Nanobody design against a nitrogen fixation-related protein

The target is a nitrogen fixation-related protein from Alphaproteobacteria.

Target sequence: MTGASFRIAVASQNFRTITPHAGKTRRWLVFDCEEDSGAIVPADRLDLPRGMAIHDWGDRADPHPLFEMDAVIVASCGAGFLRRLGRHGVRVAVAATPDPEAEVANFLASGAMQTPFEVYLADTMARAAANHAH

Starting nanobody, numbered sequentially along the chain: QVQLAETGGGLVQPGGARTLSCAASESISDFIVMGWYRQAPGKPRELVAEIASEIGPDYGDSLKGRFTISRDNAANTVNLQMNNLAPEDTALYYCNAVRPRRRGGTKYWGQGTQVTVSS

Modelled complex:
């Protein structure tokens, strides 16, 4: 059985580690992932033009490379970032460590891609709201 | 192929109200998000309002709270009530829907309905 494949982007200003400021980040590591084999393969590096960080893109609906991902992994983010990616069907995960490949593996092992998107988004938004309230 | 049909546009006086409606050719329960965007001449298409089934409505940053989005599952529509309209609200209004799929979901757009606010 050929398993699902996923495309996952990781916020990385230095193209080596997961770095903070996801909304202002123009640089991303892109991985192609295979569910059956567990393969995580570097596929691309994004160095988005000025004005294309998610913060600067705002509420625009125009095509954006990050909107074509199954998920993005970031060091931290607020509710605005979550909604901007979520309205385009993109899951957002917060990394526990700065290691991109390890965090892609952690995300896939978490069952996030097997969770219905609406449920995943609502849970993620609720966690972000709870953290802000503390 | 999902089709989205907007109705309710037209000419309206300042201070007036309009309700835009978006009918979908398939059940609206299948979309993770539905919403309204608008585009004035020379500007990018910007979010007006969106509604996600598990989260509820959200509105674009430039709005003054004069707009309300709602879902009508029985009519299979998503509606935008616009109150106290002003000339700056003149734009082509587009219905948008997102279906969960691989690689960020599939996005559908209506053809747009024009709202023109002038005396």
């Amino acid at each position: 059985m050929t398993g699902a494949s996923f495309r996952i982007a990781v916020a990385s200003q230095n193209f080596r580690t997961i770095t903070p400021h996801a909304g202002k980040t123009r640089r991303w590591l892109v991985f192609d992932c295979e569910e059956d084999s567990g393969a995580i393969v570097p596929a691309d590096r994004l160095d988005l033009p000025r004005g294309m960080a998610i913060h600067d893109w705002g509420d625009r609906a125009d095509p954006h490379p990050l909107f074509e991902m199954d998920a993005v992994i970031v060091a931290s983010c607020g509710a605005g970032f979550l909604r901007r990616l979520g309205r385009h069907g993109v899951r957002v995960a917060v990394a526990a460590t700065p290691d991109p490949e390890a965090e892609v593996a952690n995300f896939l092992a978490s069952g996030a891609m097997q969770t219905p998107f609406e449920v995943y988004l609502a849970d993620t938004m609720a966690r972000a709201a709870a953290n802000h309230a503390h | 192929q999902v089709q989205l049909a907007e109705t309710g546009g037209g000419l309206v006086q300042p201070g007036g109200a309009r309700t835009l409606s978006c009918a979908a050719s398939e059940s609206i329960s299948d979309f993770i998000v539905m919403g309204w965007y608008r585009q004035a001449p020379g500007k990018p298409r910007e979010l007006v309002a969106e509604i996600a089934s598990e989260i509820g409505p959200d509105y674009g940053d430039s709005l003054k709270g004069r707009f309300t989005i709602s879902r009508d599952n029985a009519a299979n529509t998503v509606n935008l009530q616009m109150n106290n309209l002003a000339p700056e609200d003149t734009a082509l209004y587009y219905c948008n829907a997102v279906r969960p799929r691989r690689r960020g979901g599939t996005k559908y757009w209506g053809q747009g309905t024009q709202v023109t606010v002038s005396s």

Every structure and every shift in binding described here comes from computation, with nothing measured.

The first step applies I55S/R102L to the starting nanobody, the initial baseline. I55 in CDR2 rests against target L121, while R102 in CDR3 only grazes target A4, S5 and D70. The pair is predicted to diminish binding greatly and is dropped. No reliable pose emerges; serine may be too small and polar to cover the leucine, but either change could be responsible.

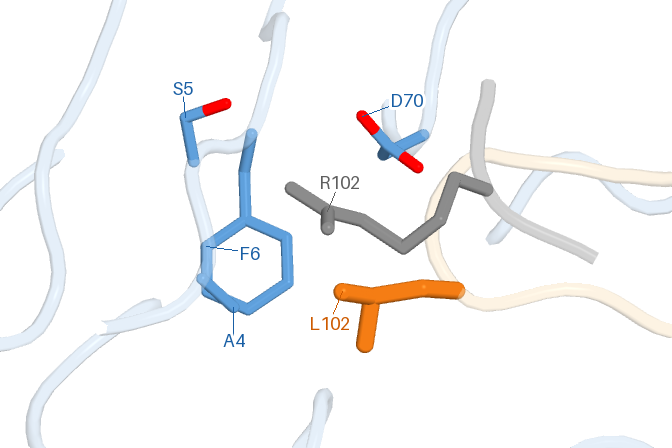
R102L is overlaid on the baseline pose near target A4, S5 and D70, with the old side chain gray, the new one orange and target residues blue. Throughout, dashed lines are the polar contacts of just the one model drawn; the text counts only contacts that most of the models share.

Next comes R103K/G105S in CDR3. R103 forms a salt bridge and a backbone hydrogen bond with target D70 and lies against target R7, while G105 brushes target H88. By the model, this variant is less likely to bind, so the baseline stands. Its placement is uncertain, though keeping a positive charge at 103 is evidently not enough in this pairing.

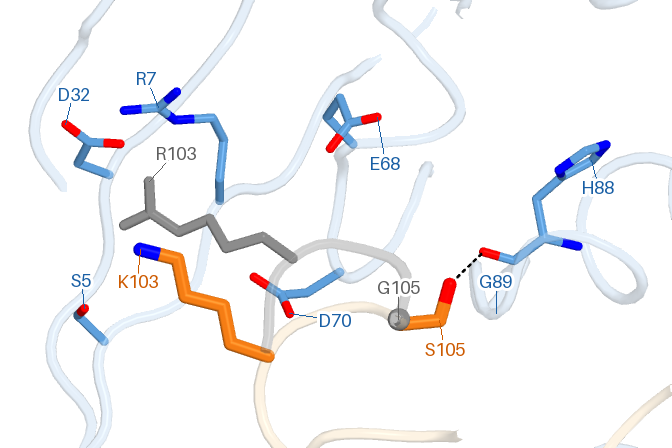
R103K/G105S is shown with target R7, D70 and H88.

I32Q/D58E changes a CDR1 residue that touches target F117 and E118, and a CDR2 residue salt-bridged to target R83. Predicted binding is about level, and neither change is kept. Q32 retains target E118 but loses F117, and E58 preserves the bridge, suggesting that either acid can reach the arginine.

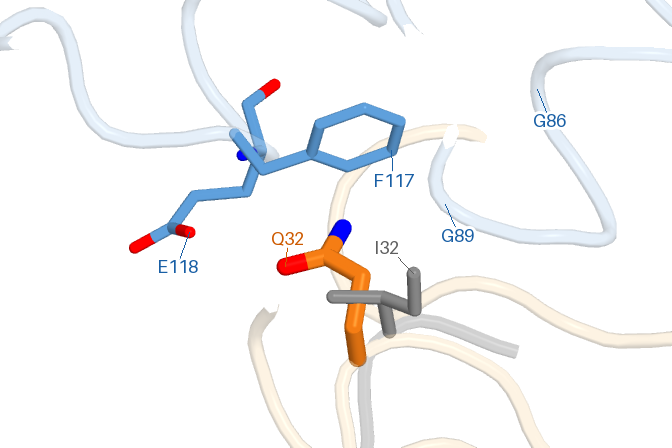
I32Q is shown beside target F117 and E118.

In G56I/R103T, the CDR2 glycine has no lasting contact with the target, and R103 is the partner of target D70. The step is predicted to diminish binding and is set aside. The model cannot place the variant with confidence. Loss of the salt bridge is a plausible cause, as is crowding where the glycine was.

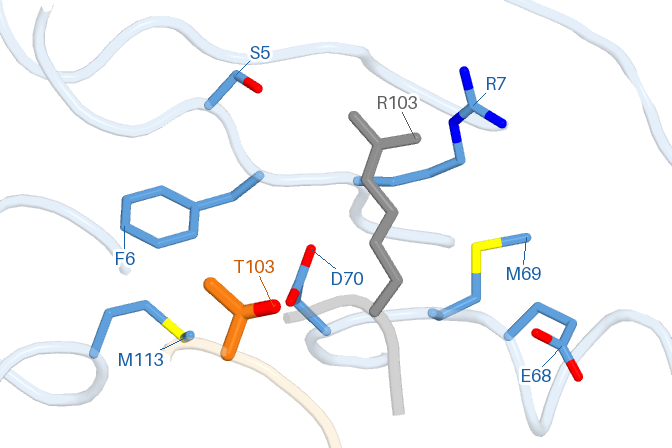
R103T is overlaid on the baseline pose near target R7, E68, M69 and D70.

S53R/D58Y alters two CDR2 residues: S53, which scarcely reaches target E118, and D58, which pairs with target R83. This combination is predicted to boost binding and becomes the baseline. R53 makes a salt bridge to target E118, and Y58 lies against target R83 and hydrogen-bonds to it. Elsewhere, binder N96 gains a hydrogen bond to target R87, and binder D61 no longer sits near the like charge of target D59. Both new side chains may contribute, one by pairing charges and the other by offering the arginine a broad ring.

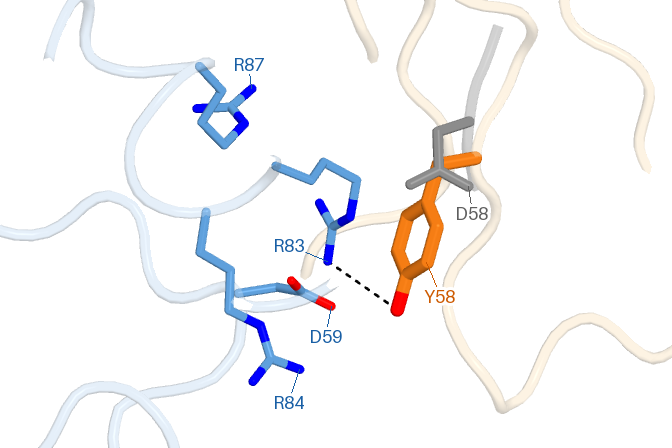
D58Y is shown with target D59, R83, R84 and R87.

A52L/I55F also falls in CDR2, where A52 makes no steady contact and I55 now touches target L121 and M125. The model finds the variant more likely to bind, and both changes carry forward. L52 reaches target R83, R87 and L121, F55 keeps both of the isoleucine's partners, and binder I32 picks up target E118 and L121. Together, the larger hydrophobic side chains probably fill the space against these helical residues more fully.

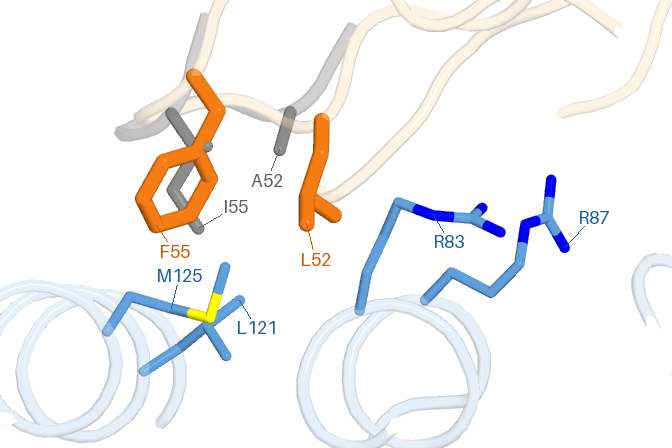
A52L/I55F is shown against target R83, R87, L121 and M125.

The next step is E50W/P100Y. E50 in CDR2 forms salt bridges with target R83 and R87, and P100 in CDR3 leans on target F117. The result is far less likely to bind, by the model, and is discarded. There is no dependable pose to inspect. Replacing the acid between two arginines with a bulky neutral ring is a likely cost, though the tyrosine's share is unknown.

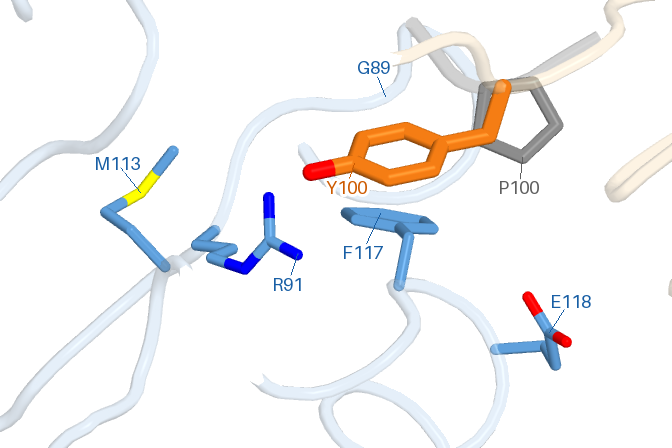
P100Y is overlaid on the baseline pose near target G89, R91 and F117.

I32L/R102T replaces I32, which contacts target F117, E118 and L121, and R102, which in this baseline touches target A4 and F6, hydrogen-bonds to the target S5 backbone and pairs with target D70. The changes are predicted to diminish binding sharply, leaving the baseline in place. L32 keeps only target F117, T102 just skims target M113, and binder L52 loses target R83 and R87. Shortening the arginine and moving the isoleucine's branch may each loosen the fit.

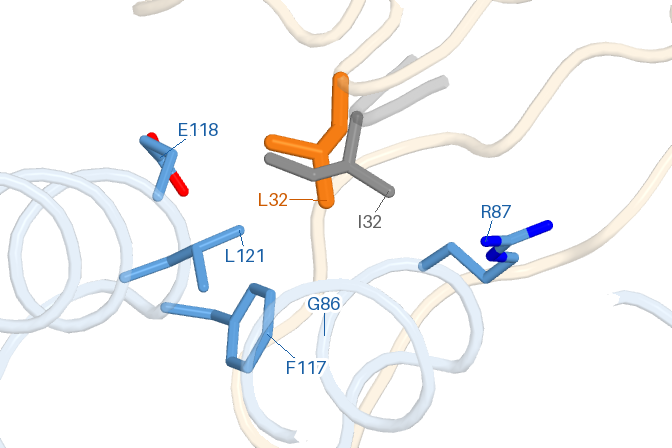
I32L is shown among target R87, F117, E118 and L121.

Y58E comes alone, replacing a tyrosine that here touches and hydrogen-bonds to target D59 and R83. By the model, the nanobody becomes much less likely to bind, so Y58 stays. E58 forms a salt bridge with target R83 but gives up target D59, whose backbone also loses its hydrogen bond from binder Y37. The single change suggests that a ring with a hydroxyl suits this spot better than a charge complementary to the arginine.

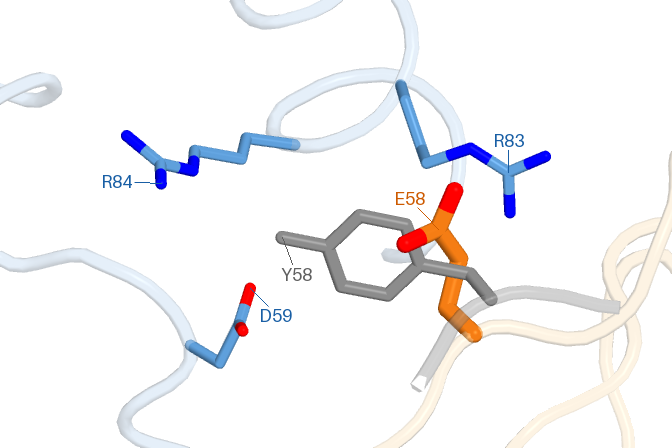
Y58E is shown with target D59, R83 and R84.

P100K replaces the CDR3 proline resting on target F117. It is predicted to boost binding and joins the baseline. K100 keeps that contact, reaches target G89 and hydrogen-bonds to its backbone, despite the nearby positive charge of target R91. Binder R101 gains a salt bridge to target E68, and binder R103 a hydrogen bond to the target S5 backbone, while binder I32 and V98 lose some packing. The benefit probably comes from lysine's reach, a loop freed from proline's constraint, or both.

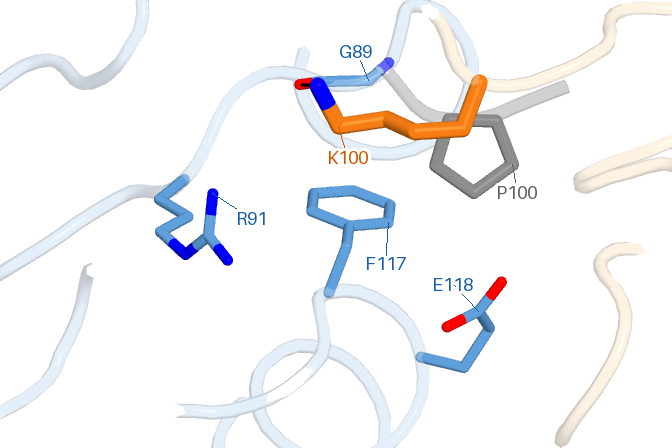
P100K is shown beside target G89, R91 and F117.

Y58D/V98D puts acids in place of Y58, hydrogen-bonded to target R83, and V98, a CDR3 residue in faint contact with target R87. The model rates this variant far less likely to bind, and it is not kept. No trustworthy pose results. Losing the ring probably hurts as it does in Y58E, while the effect of V98D cannot be separated.

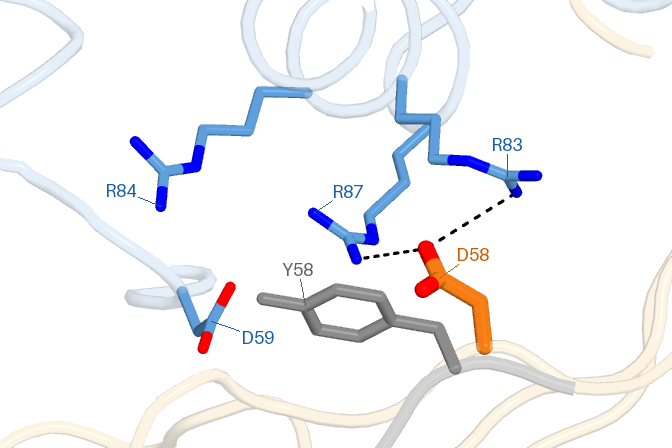
Y58D is shown with target D59, R83, R84 and R87.

With E54R/K100H, the changes fall on E54 in CDR2, which touches target A122, and K100, which holds the target G89 backbone. They are predicted to diminish binding substantially, and the baseline is unchanged. R54 only grazes target E118 and V119, and H100 still meets target G89 and F117 but lacks the hydrogen bond. Binder L52 also loses target R87 and L121, so the damage may be spread across both loops.

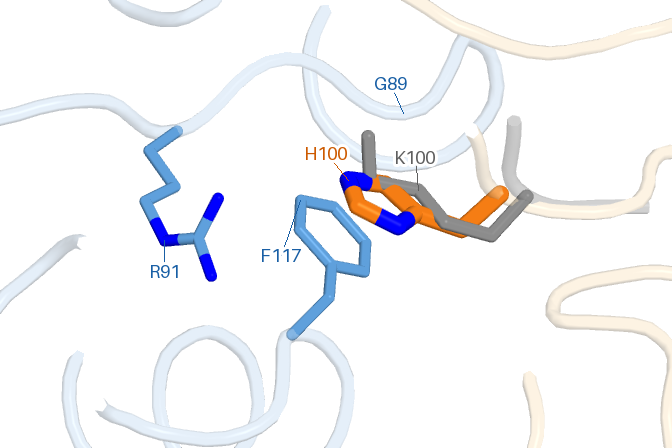
K100H is shown beside target G89, R91 and F117.

Y58N/G105V exchanges the tyrosine on target R83 and a glycine whose backbone now hydrogen-bonds to that of target H88. The variant is less likely to bind, by the model, and is passed over. N58 and V105 touch the same partners without the hydrogen bonds. The links from binder R53 to target E118 and from binder N96 to target R87 also lose their salt bridge and hydrogen bond, respectively. Packing alone apparently does not replace these polar interactions.

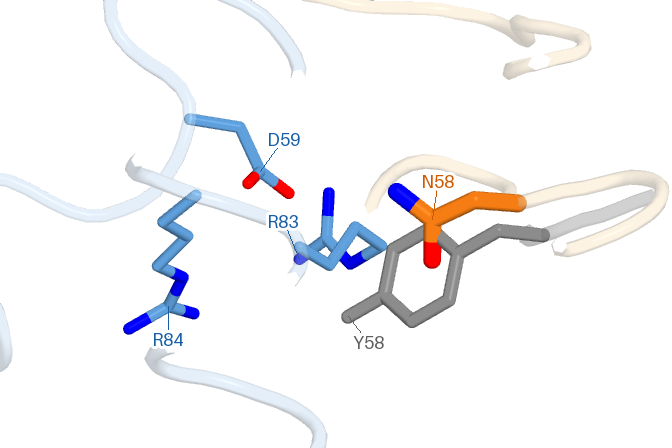
Y58N is shown with target D59, R83 and R84.

Y58L/G105L places leucine at the same two positions, the hydrogen-bond partners of target R83 and H88. This step is predicted to diminish binding severely and is dropped. The pose is unresolved, but leucine's side chain cannot hydrogen-bond as tyrosine's does, and it may crowd the backbone contact at 105.

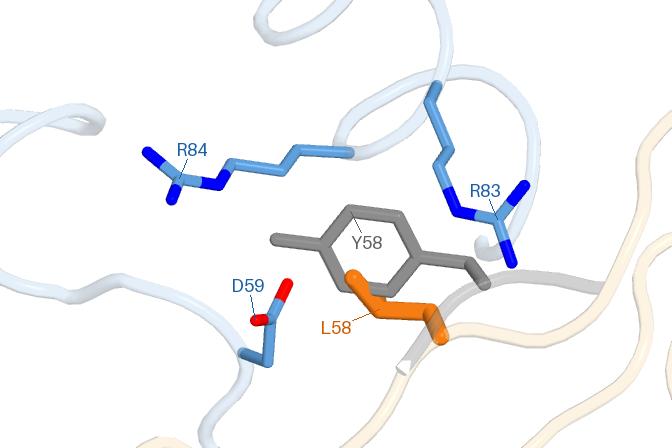
Y58L is shown with target D59, R83 and R84.

F55Y/R103N changes F55, which covers target L121 and M125, and R103, which runs along target E68, M69 and D70, bridging to the last and hydrogen-bonding to the target S5 backbone. The model makes this design much less likely to bind, so the baseline holds. Y55 trades target L121 for A122, and N103 merely touches target D70. Binder R53 and R101 lose their salt bridges too. A short neutral residue probably cannot anchor CDR3 as arginine does, though the tyrosine may add to the loss.

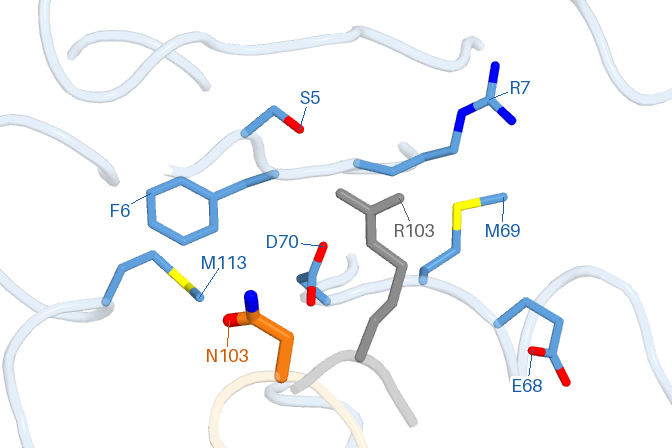
R103N is shown among target S5, R7, E68, M69 and D70.

F55Y/R103Q again changes the ring on target L121 and M125, this time with a longer amide replacing the arginine at target D70. It is predicted to diminish binding greatly and is not adopted. Y55 keeps both contacts and hydrogen-bonds to the backbone of target L121 and A122, while Q103 hardly reaches target S5 and D70. This points toward the missing arginine, although F55Y is never tested alone.

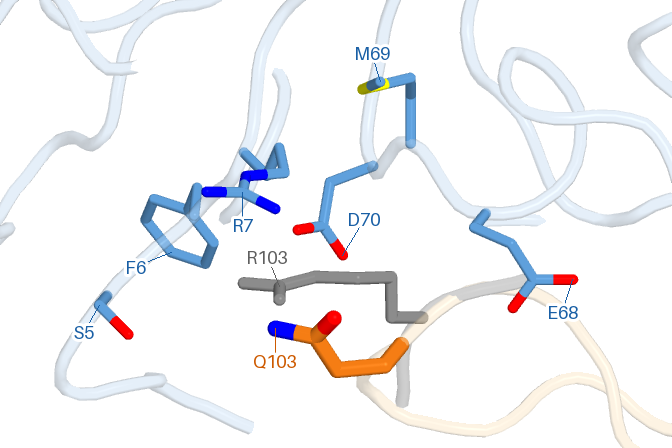
R103Q is shown among target S5, R7, E68, M69 and D70.

Y58R changes only the tyrosine that lies against target R83 and hydrogen-bonds to it. By the model, the variant is far less likely to bind, and the tyrosine is retained. R58 gains a salt bridge to target D59 but sits close to target R83 and R84. Repulsion and the loss of the ring probably outweigh the new pairing.

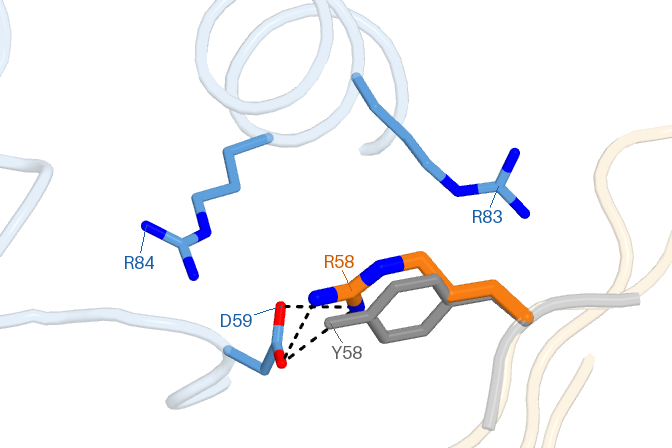
Y58R is shown with target D59, R83 and R84.

The best design overall carries A52L/S53R/I55F/D58Y/P100K. The model places it with confidence and finds it far more likely to bind than the starting nanobody.

Final sequence: QVQLAETGGGLVQPGGARTLSCAASESISDFIVMGWYRQAPGKPRELVAEILREFGPYYGDSLKGRFTISRDNAANTVNLQMNNLAPEDTALYYCNAVRKRRRGGTKYWGQGTQVTVSS

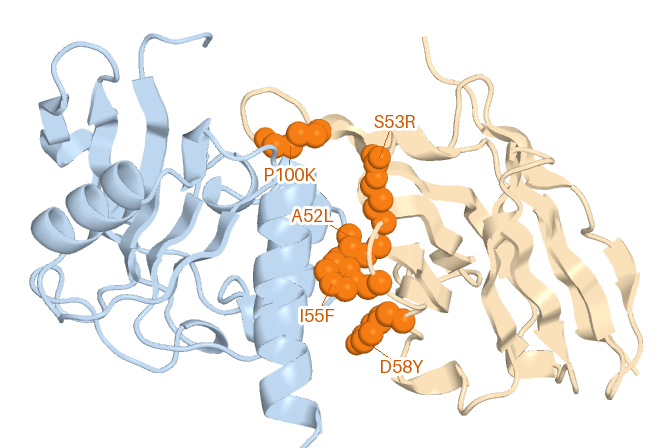
The whole final complex is shown with the target pale blue, the binder pale orange and the side chains that differ from the start as orange spheres.

The predictions favor a binder that meets target R83 and R87 with an acid at position 50 and a tyrosine at 58. The tyrosine has the firmest support, since single changes to either charge greatly diminish predicted binding even though each makes a salt bridge. Nearby, the model prefers hydrophobic bulk from binder L52 and F55 over the target's L121 and M125 patch, and binder R53 opposite target E118, although these all come from paired changes.

In CDR3, the predictions favor lysine at 100 to reach the target G89 backbone, arginines at 101 to 103 for target E68, D70 and the S5 backbone, and glycine at 105 against target H88. They argue against a charged residue at 58 and, on the weaker evidence of paired changes, against replacing binder E50, R102 or R103, putting a small polar residue at 55, or adding a side chain at 105.